# Shaping a nanobody against a Stage 0 sporulation protein A homolog

The nanobody studied here covers a largely helical surface of a bacterial Stage 0 sporulation protein A homolog. Two helices form most of the site, with neighboring strands and loops completing it, and hydrophobic side chains lie among charged and polar ones.

Target sequence: MRILIAEDDFLSRKLIQKILLGYGKCDVVVDGVEAVESFILAHQEEEPYKLICLDIMMPRMDGTQALKKIREIEKQKGITEGERAKIIMTTALNDKETVMGSYNIGCDAYASKPLNIEKLHEVIGKLGFVKKE

Starting nanobody (VHH): QLQLVESGGGLVQPGGSLRLSCEASGFSVSSYNMGWYRQAPGKQRELVAYIDRNDITLYADSVKGRFTISRDNAKNTVYLQMNSLRPEDTAIYYCAKVDRKGRSIIRRYWGKGTPVTVSS

Predicted starting complex, target first:
């Protein structure tokens, strides 16, 4: 499967990429505008992302704004809730309003920073994805 | 030789309207994703409106309902109709062609920009 990782922090980005390479091919971007543009491009390449890992704190467009735009694009394309990309939000914020806002917009899971390898695998597994080899 | 030429910017009063044009040469606007971006002084460049090659549109929240992106394939031109303009819309507006090389590198080919000033 094809995976998008949007993360501006170098160490977090490398860790997330290392973990998610066990599940599929990873495309990496560093801001929310690139995340939205990459999402559109992947659909046009006829290999849309099945899993998106999206950092909340990013330059130019934060992760909640990117999440909102991605969900709007899916709606415009006629993609149903059962067919849409699974989106994990990552955050260093303990703010209930930010986490609840992300779920209200339509993320599928959230993971707090600093990222725990075992917890991230657990979250991915609950979304229905299986690690390959 | 890829080229994007923006026009239609200028000084306008709050509540006014402008139509920006982005004429392309060296490629067909119908074959690529196109966007309007803006940069206010001291701020980072932000997405304003985006139109993919299948005519799916996307707008920044701050302009939704006031701005409309469209294209005319016969004129090889992308438009941004800006209505109900506000002082916070003051910026240099850039047209861009958006594609990528490989899987990860998003490329934006920028025009030179057209300035928009909204003030009394």
């Amino acid at each position: 499967m094809r995976i998008l990782i949007a993360e501006d922090d170098f160490l977090s980005r490398k860790l997330i990429q290392k973990i998610l390479l066990g599940y599929g091919k990873c495309d990496v971007v560093v801001d929310g505008v690139e995340a939205v543009e990459s999402f559109i491009l992947a659909h046009q390449e006829e290999e849309p992302y099945k899993l998106i890992c999206l950092d909340i704190m990013m330059p130019r467009m934060d992760g909640t704004q990117a999440l909102k735009k991605i969900r709007e694009i899916e709606k415009q394309k006629g993609i149903t809730e059962g067919e849409r990309a699974k989106i994990i939000m990552t955050t260093a914020l303990n703010d209930k309003e930010t986490v609840m806002g992300s779920y209200n917009i339509g993320c599928d899971a959230y993971a707090s920073k600093p990222l725990n390898i075992e917890k991230l695998h657990e979250v991915i597994g609950k979304l229905g994805f299986v690690k390959k080899e | 030789q890829l080229q994007l030429v923006e026009s239609g910017g200028g000084l306008v009063q709050p509540g006014g309207s402008l139509r920006l044009s982005c004429e392309a040469s060296g490629f067909s606007v119908s074959s690529y994703n196109m966007g309007w971006y803006r940069q206010a002084p001291g701020k980072q460049r932000e997405l304003v409106a985006y139109i993919d090659r299948n005519d799916i549109t996307l707008y920044a929240d701050s302009v939704k309902g006031r701005f409309t992106i469209s294209r005319d394939n016969a004129k090889n031109t992308v438009y941004l109709q800006m209505n109900s303009l506000r002082p916070e819309d003051t910026a240099i507006y850039y047209c861009a062609k958006v594609d990528r090389k490989g899987r990860s590198i998003i490329r934006r080919y920028w025009g030179k920009g057209t300035p928009v000033t909204v003030s009394s």

Every structure here is computed, and every statement about binding is drawn from those models, with no measurement behind it. Each step makes one swap in the template, meaning the best design so far, and is compared with it. Residues are numbered sequentially along each chain, not by an antibody scheme.

## Step 1: N to D at position 33

In CDR1, the binder's N33 forms a hydrogen bond with target Q44. With aspartate in its place, predicted affinity falls sharply.

The variant cannot be placed reliably on the target. Aspartate keeps the shape of asparagine but adds a charge and cannot donate a hydrogen bond, either of which may be costly here. The template keeps N33.

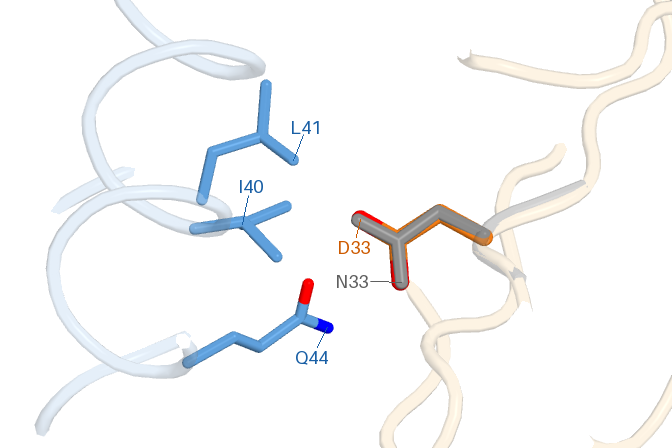
N to D at position 33, laid onto the template's pose, with the old side chain gray, the new one orange and target I40, L41 and Q44 blue. Throughout, dashed lines are the polar contacts of just the one model drawn; the text counts only contacts that most of the models share.

## Step 2: I to K at position 56

The binder's I56, in CDR2, rests against target Q76 and K77. The lysine variant is a far poorer predicted binder, so I56 stays.

No dependable binding arrangement emerges. A likely reason is that the swap trades a compact hydrophobic group for a positive charge beside the target's own K77.

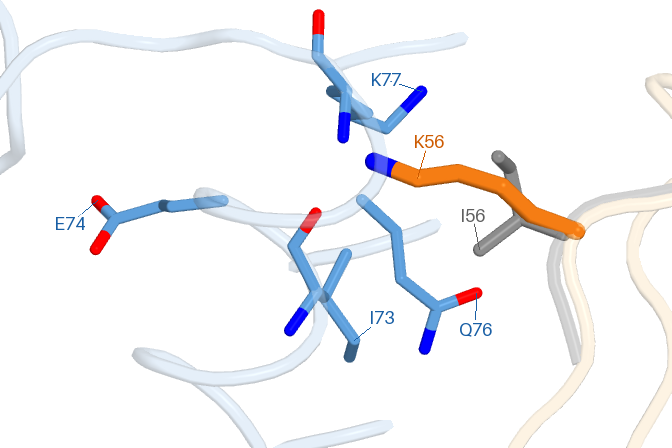
I to K at position 56, laid onto the template's pose, with target I73, E74, Q76 and K77.

## Step 3: N to G at position 33

This swap removes the binder side chain that hydrogen bonds to target Q44. It comes out behind in the prediction and is dropped.

Glycine only grazes Q44, and binder D52 also loses its hydrogen bond to that residue. Together with step 1, this suggests that the site favors a neutral side chain able to hydrogen bond.

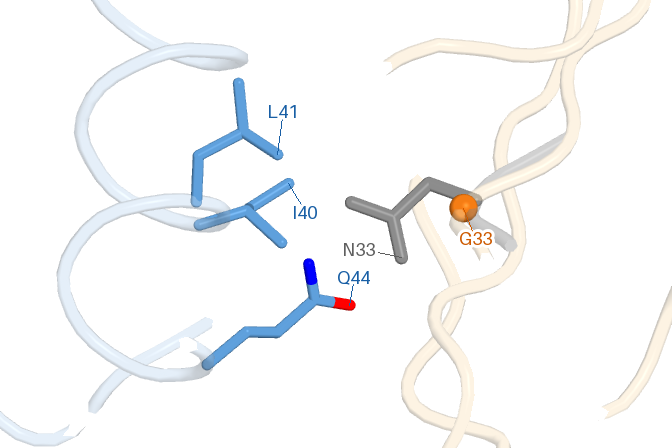
N to G at position 33, near target I40, L41 and Q44.

## Step 4: L to D at position 58

L58, in the binder's CDR2, lies against target K69. With aspartate there, the nanobody is predicted to bind much more weakly, and the template is unchanged.

The modelled complex is too uncertain to show new contacts. An acid beside a lysine can look attractive, but leucine probably supplies nonpolar packing that a short, charged side chain cannot replace.

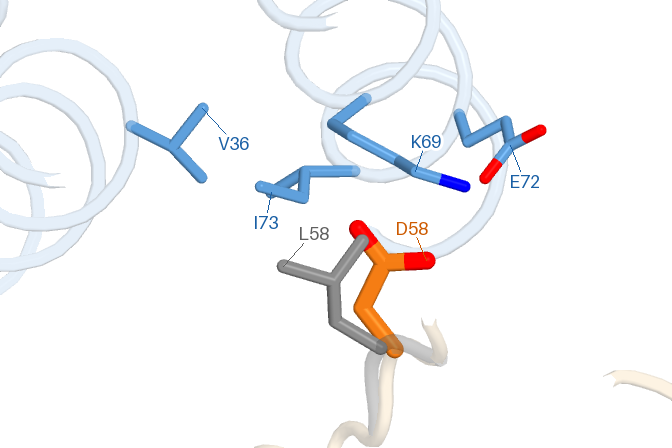
L to D at position 58, laid onto the template's pose, with target V36, K69, E72 and I73.

## Step 5: I to T at position 106

In CDR3, binder I106 sits against E34, E37 and S38 on a target helix. The threonine variant comes out far behind in the prediction, so isoleucine remains.

Its position on the target is unresolved. Although these target residues are polar, their carbon atoms offer a packing surface, which the smaller, more polar threonine may cover poorly.

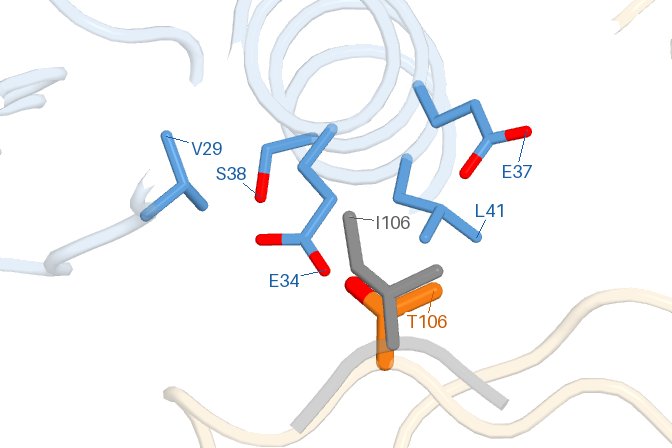
I to T at position 106, with target V29, E34, E37, S38 and L41.

## Step 6: N to E at position 54

The binder's N54, in CDR2, has no consistent contact with the target. With glutamate, predicted affinity rises, and this variant becomes the template.

E54 forms a salt bridge with target K77, while binder D52 loses its hydrogen bond to target Q44. Glutamate's reach and negative charge appear to put an idle position to use, outweighing that loss.

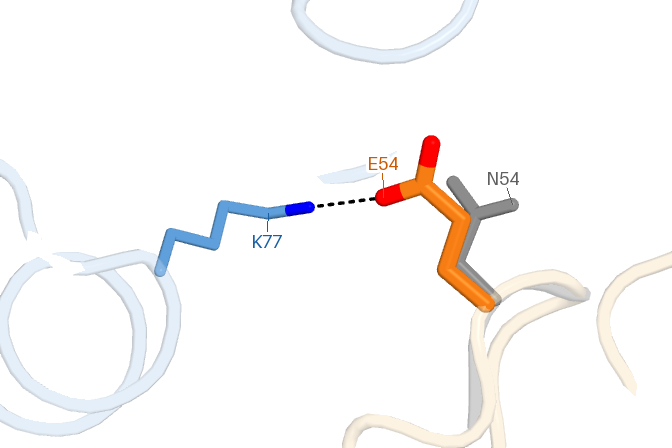
N to E at position 54, with target K77.

## Step 7: D to A at position 52

In the current template, D52 of CDR2 leans on target I40 and makes a salt bridge with target K77. The alanine variant is expected to be a stronger binder and is carried forward.

A52 only brushes target I40 and Q44, but other contacts shift. Binder E54 gains a hydrogen bond to target Q44, binder I56 reaches target I73, and the binder's own framework Q44 hydrogen bonds to target R60. Binder D61 loses its salt bridge to target K68. With E54 already pairing with K77, an acid beside the hydrophobic I40 may cost more than it returns, and removing it may let the loop settle.

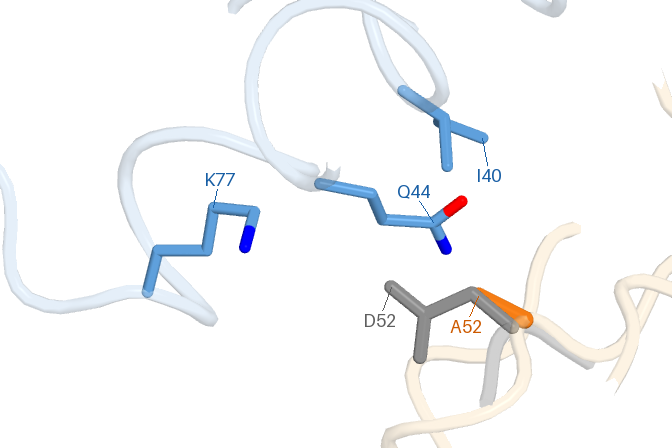
D to A at position 52, with target I40, Q44 and K77.

## Step 8: L to V at position 58

Binder L58 now touches both V36 and K69 of the target. With valine, the design is predicted to bind more tightly, and V58 joins the template.

Valine keeps those contacts and adds target I73, while binder D61 regains its salt bridge with target K68. A compact, branched hydrophobic group seems to fit well where the two helices meet.

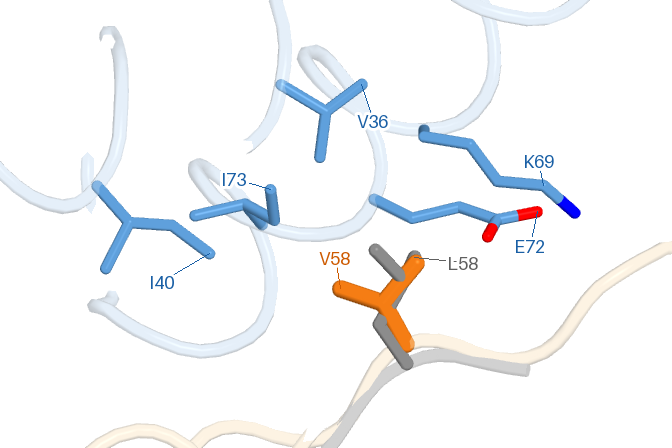
L to V at position 58, with target V36, I40, K69, E72 and I73.

## Step 9: V to Y at position 58

This swap puts an aromatic ring where binder V58 nestles against target V36, K69 and I73. Predicted affinity falls, and valine is retained.

Tyrosine touches the same residues and also target I40, so a wider reach does not guarantee a gain. Its bulk may strain the fit, consistent with valine also ranking above the larger leucine.

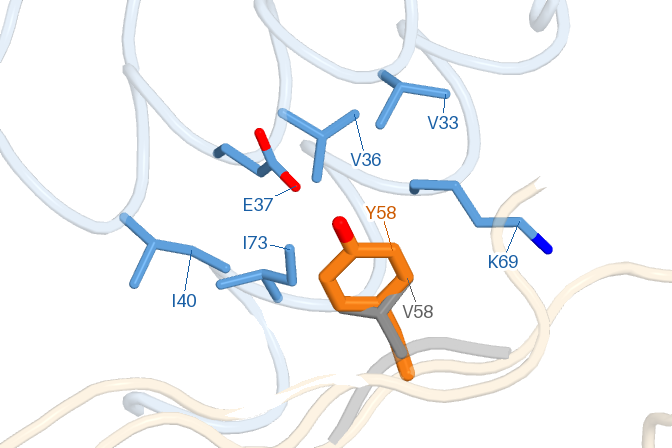
V to Y at position 58, with target V33, V36, E37, I40, K69 and I73.

## Step 10: D to G at position 55

D55 lies in the binder's CDR2 but makes no lasting contact with the target. Glycine leaves predicted affinity about the same, and the template keeps D55.

G55 finds no regular partner either, which probably explains why losing the charge matters so little.

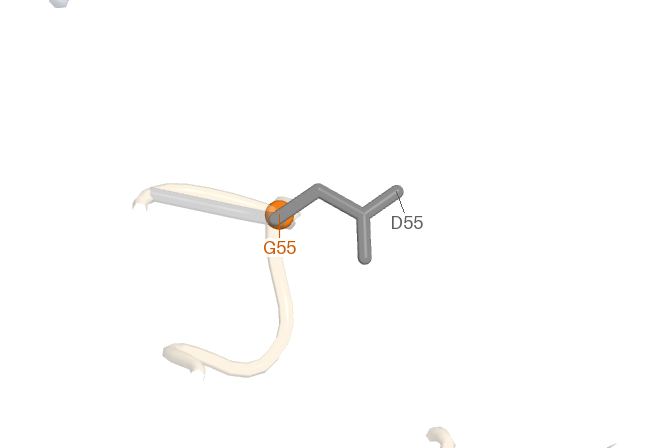
D to G at position 55, with no target residue close enough to draw.

## Step 11: R to D at position 107

The binder's R107, in CDR3, has no stable partner on the target. Reversing its charge comes out roughly level in the prediction, so R107 stays.

D107 is likewise unengaged. Binder R100 loses its salt bridge to target D27 and its hydrogen bond to target Y49 but gains packing against target E45, and binder S104 settles against D27. These changes may offset one another.

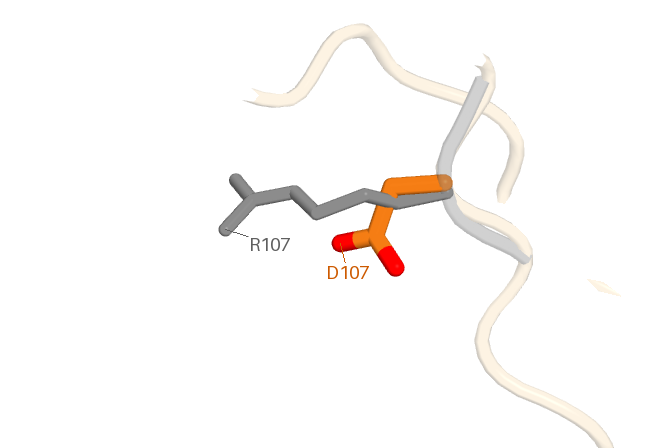
R to D at position 107, with no target residue near enough to show.

## Step 12: D to T at position 99

In CDR3, binder D99 makes only glancing contact with target L41. The threonine variant is expected to bind about as well as the template and is not adopted.

T99 skims L41 in the same way, while binder R100 adds packing against target S38. The negative charge at position 99 seems to contribute little.

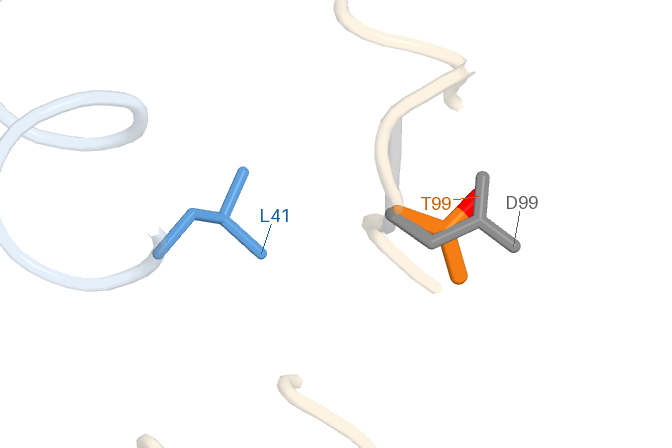
D to T at position 99, with target L41.

## Step 13: D to S at position 99

Serine now replaces the same binder aspartate at the edge of target L41. Predicted affinity is essentially unchanged, and D99 remains.

S99 also just brushes L41. Binder R100 loses its links to target D27 and Y49, as in step 11, which suggests that these particular contacts can loosen at little cost.

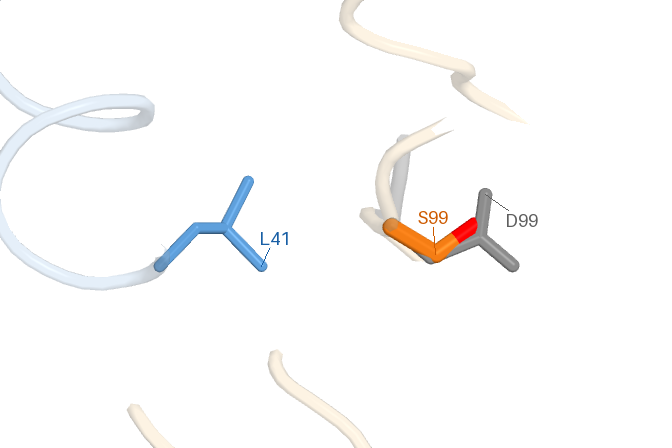
D to S at position 99, with target L41.

## Step 14: Y to A at position 59

Binder Y59, in CDR2, hydrogen bonds to target K69 through its backbone. The alanine variant is a poorer predicted binder and is set aside.

The backbone bond survives, but neighboring binder V58 loses contact with target V36. The tyrosine ring may act indirectly, holding this stretch of the nanobody in position.

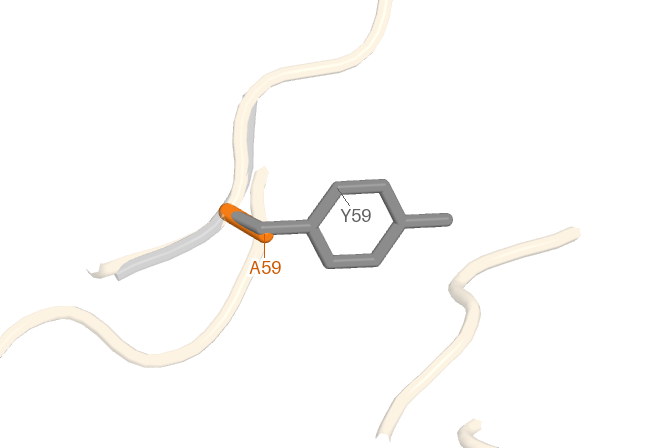
Y to A at position 59, with no target residue close enough to draw.

## Step 15: S to V at position 104

The binder's S104, in CDR3, lightly touches target D27, V28 and V29. With valine, the nanobody is expected to be a much weaker binder, so serine stays.

The prediction gives no trustworthy placement, so contacts cannot explain the drop. The branched, nonpolar side chain might crowd the target strand or disturb the shape of CDR3.

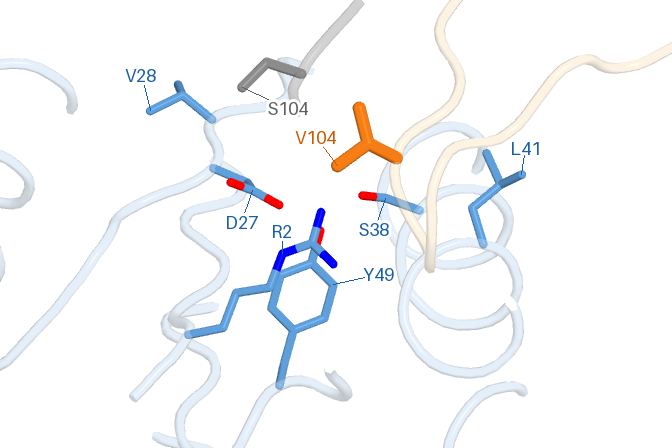
S to V at position 104, laid onto the template's pose, with target R2, D27, V28, S38, L41 and Y49.

## The resulting design

The best design is the template from step 8, which carries D to A at position 52, N to E at position 54 and L to V at position 58, all in CDR2. It is a far better predicted binder than the start, and its interface is modelled with confidence.

Final sequence: QLQLVESGGGLVQPGGSLRLSCEASGFSVSSYNMGWYRQAPGKQRELVAYIAREDITVYADSVKGRFTISRDNAKNTVYLQMNSLRPEDTAIYYCAKVDRKGRSIIRRYWGKGTPVTVSS

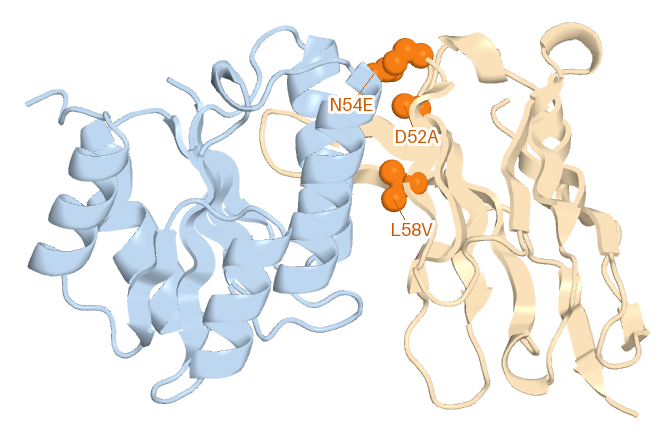
The whole final complex, with the target pale blue, the binder pale orange and the side chains that differ from the start as orange spheres.

## What this target wants from a binder

In CDR2, the predictions favor compact hydrophobic side chains against the helices: binder V58 on target V36, K69 and I73, and binder I56 on target I73, Q76 and K77. They also favor glutamate at binder position 54, pairing with target K77, and, with that in place, alanine over aspartate at 52. The binder's N33 amide, facing target Q44, and its Y59 ring both appear worth keeping.

In CDR3, the predictions prefer isoleucine at 106 and the small, polar serine at 104. Binder arginines meet the target's acids: R100 pairs with D27 and E45, R103 with D27, and R108 with E37. From the framework, Y37 hydrogen bonds to target E37, D61 pairs with target K68 and K69, and K64 with target E72. No swap tests these arginine or framework contacts directly.

Binder positions 55, 99 and 107 tolerate the swaps tried without a predicted gain. The predictions argue against aspartate at 33 or 58, lysine at 56, a bulky ring at 58, valine at 104, threonine at 106, and cutting back the side chain at 33 or 59.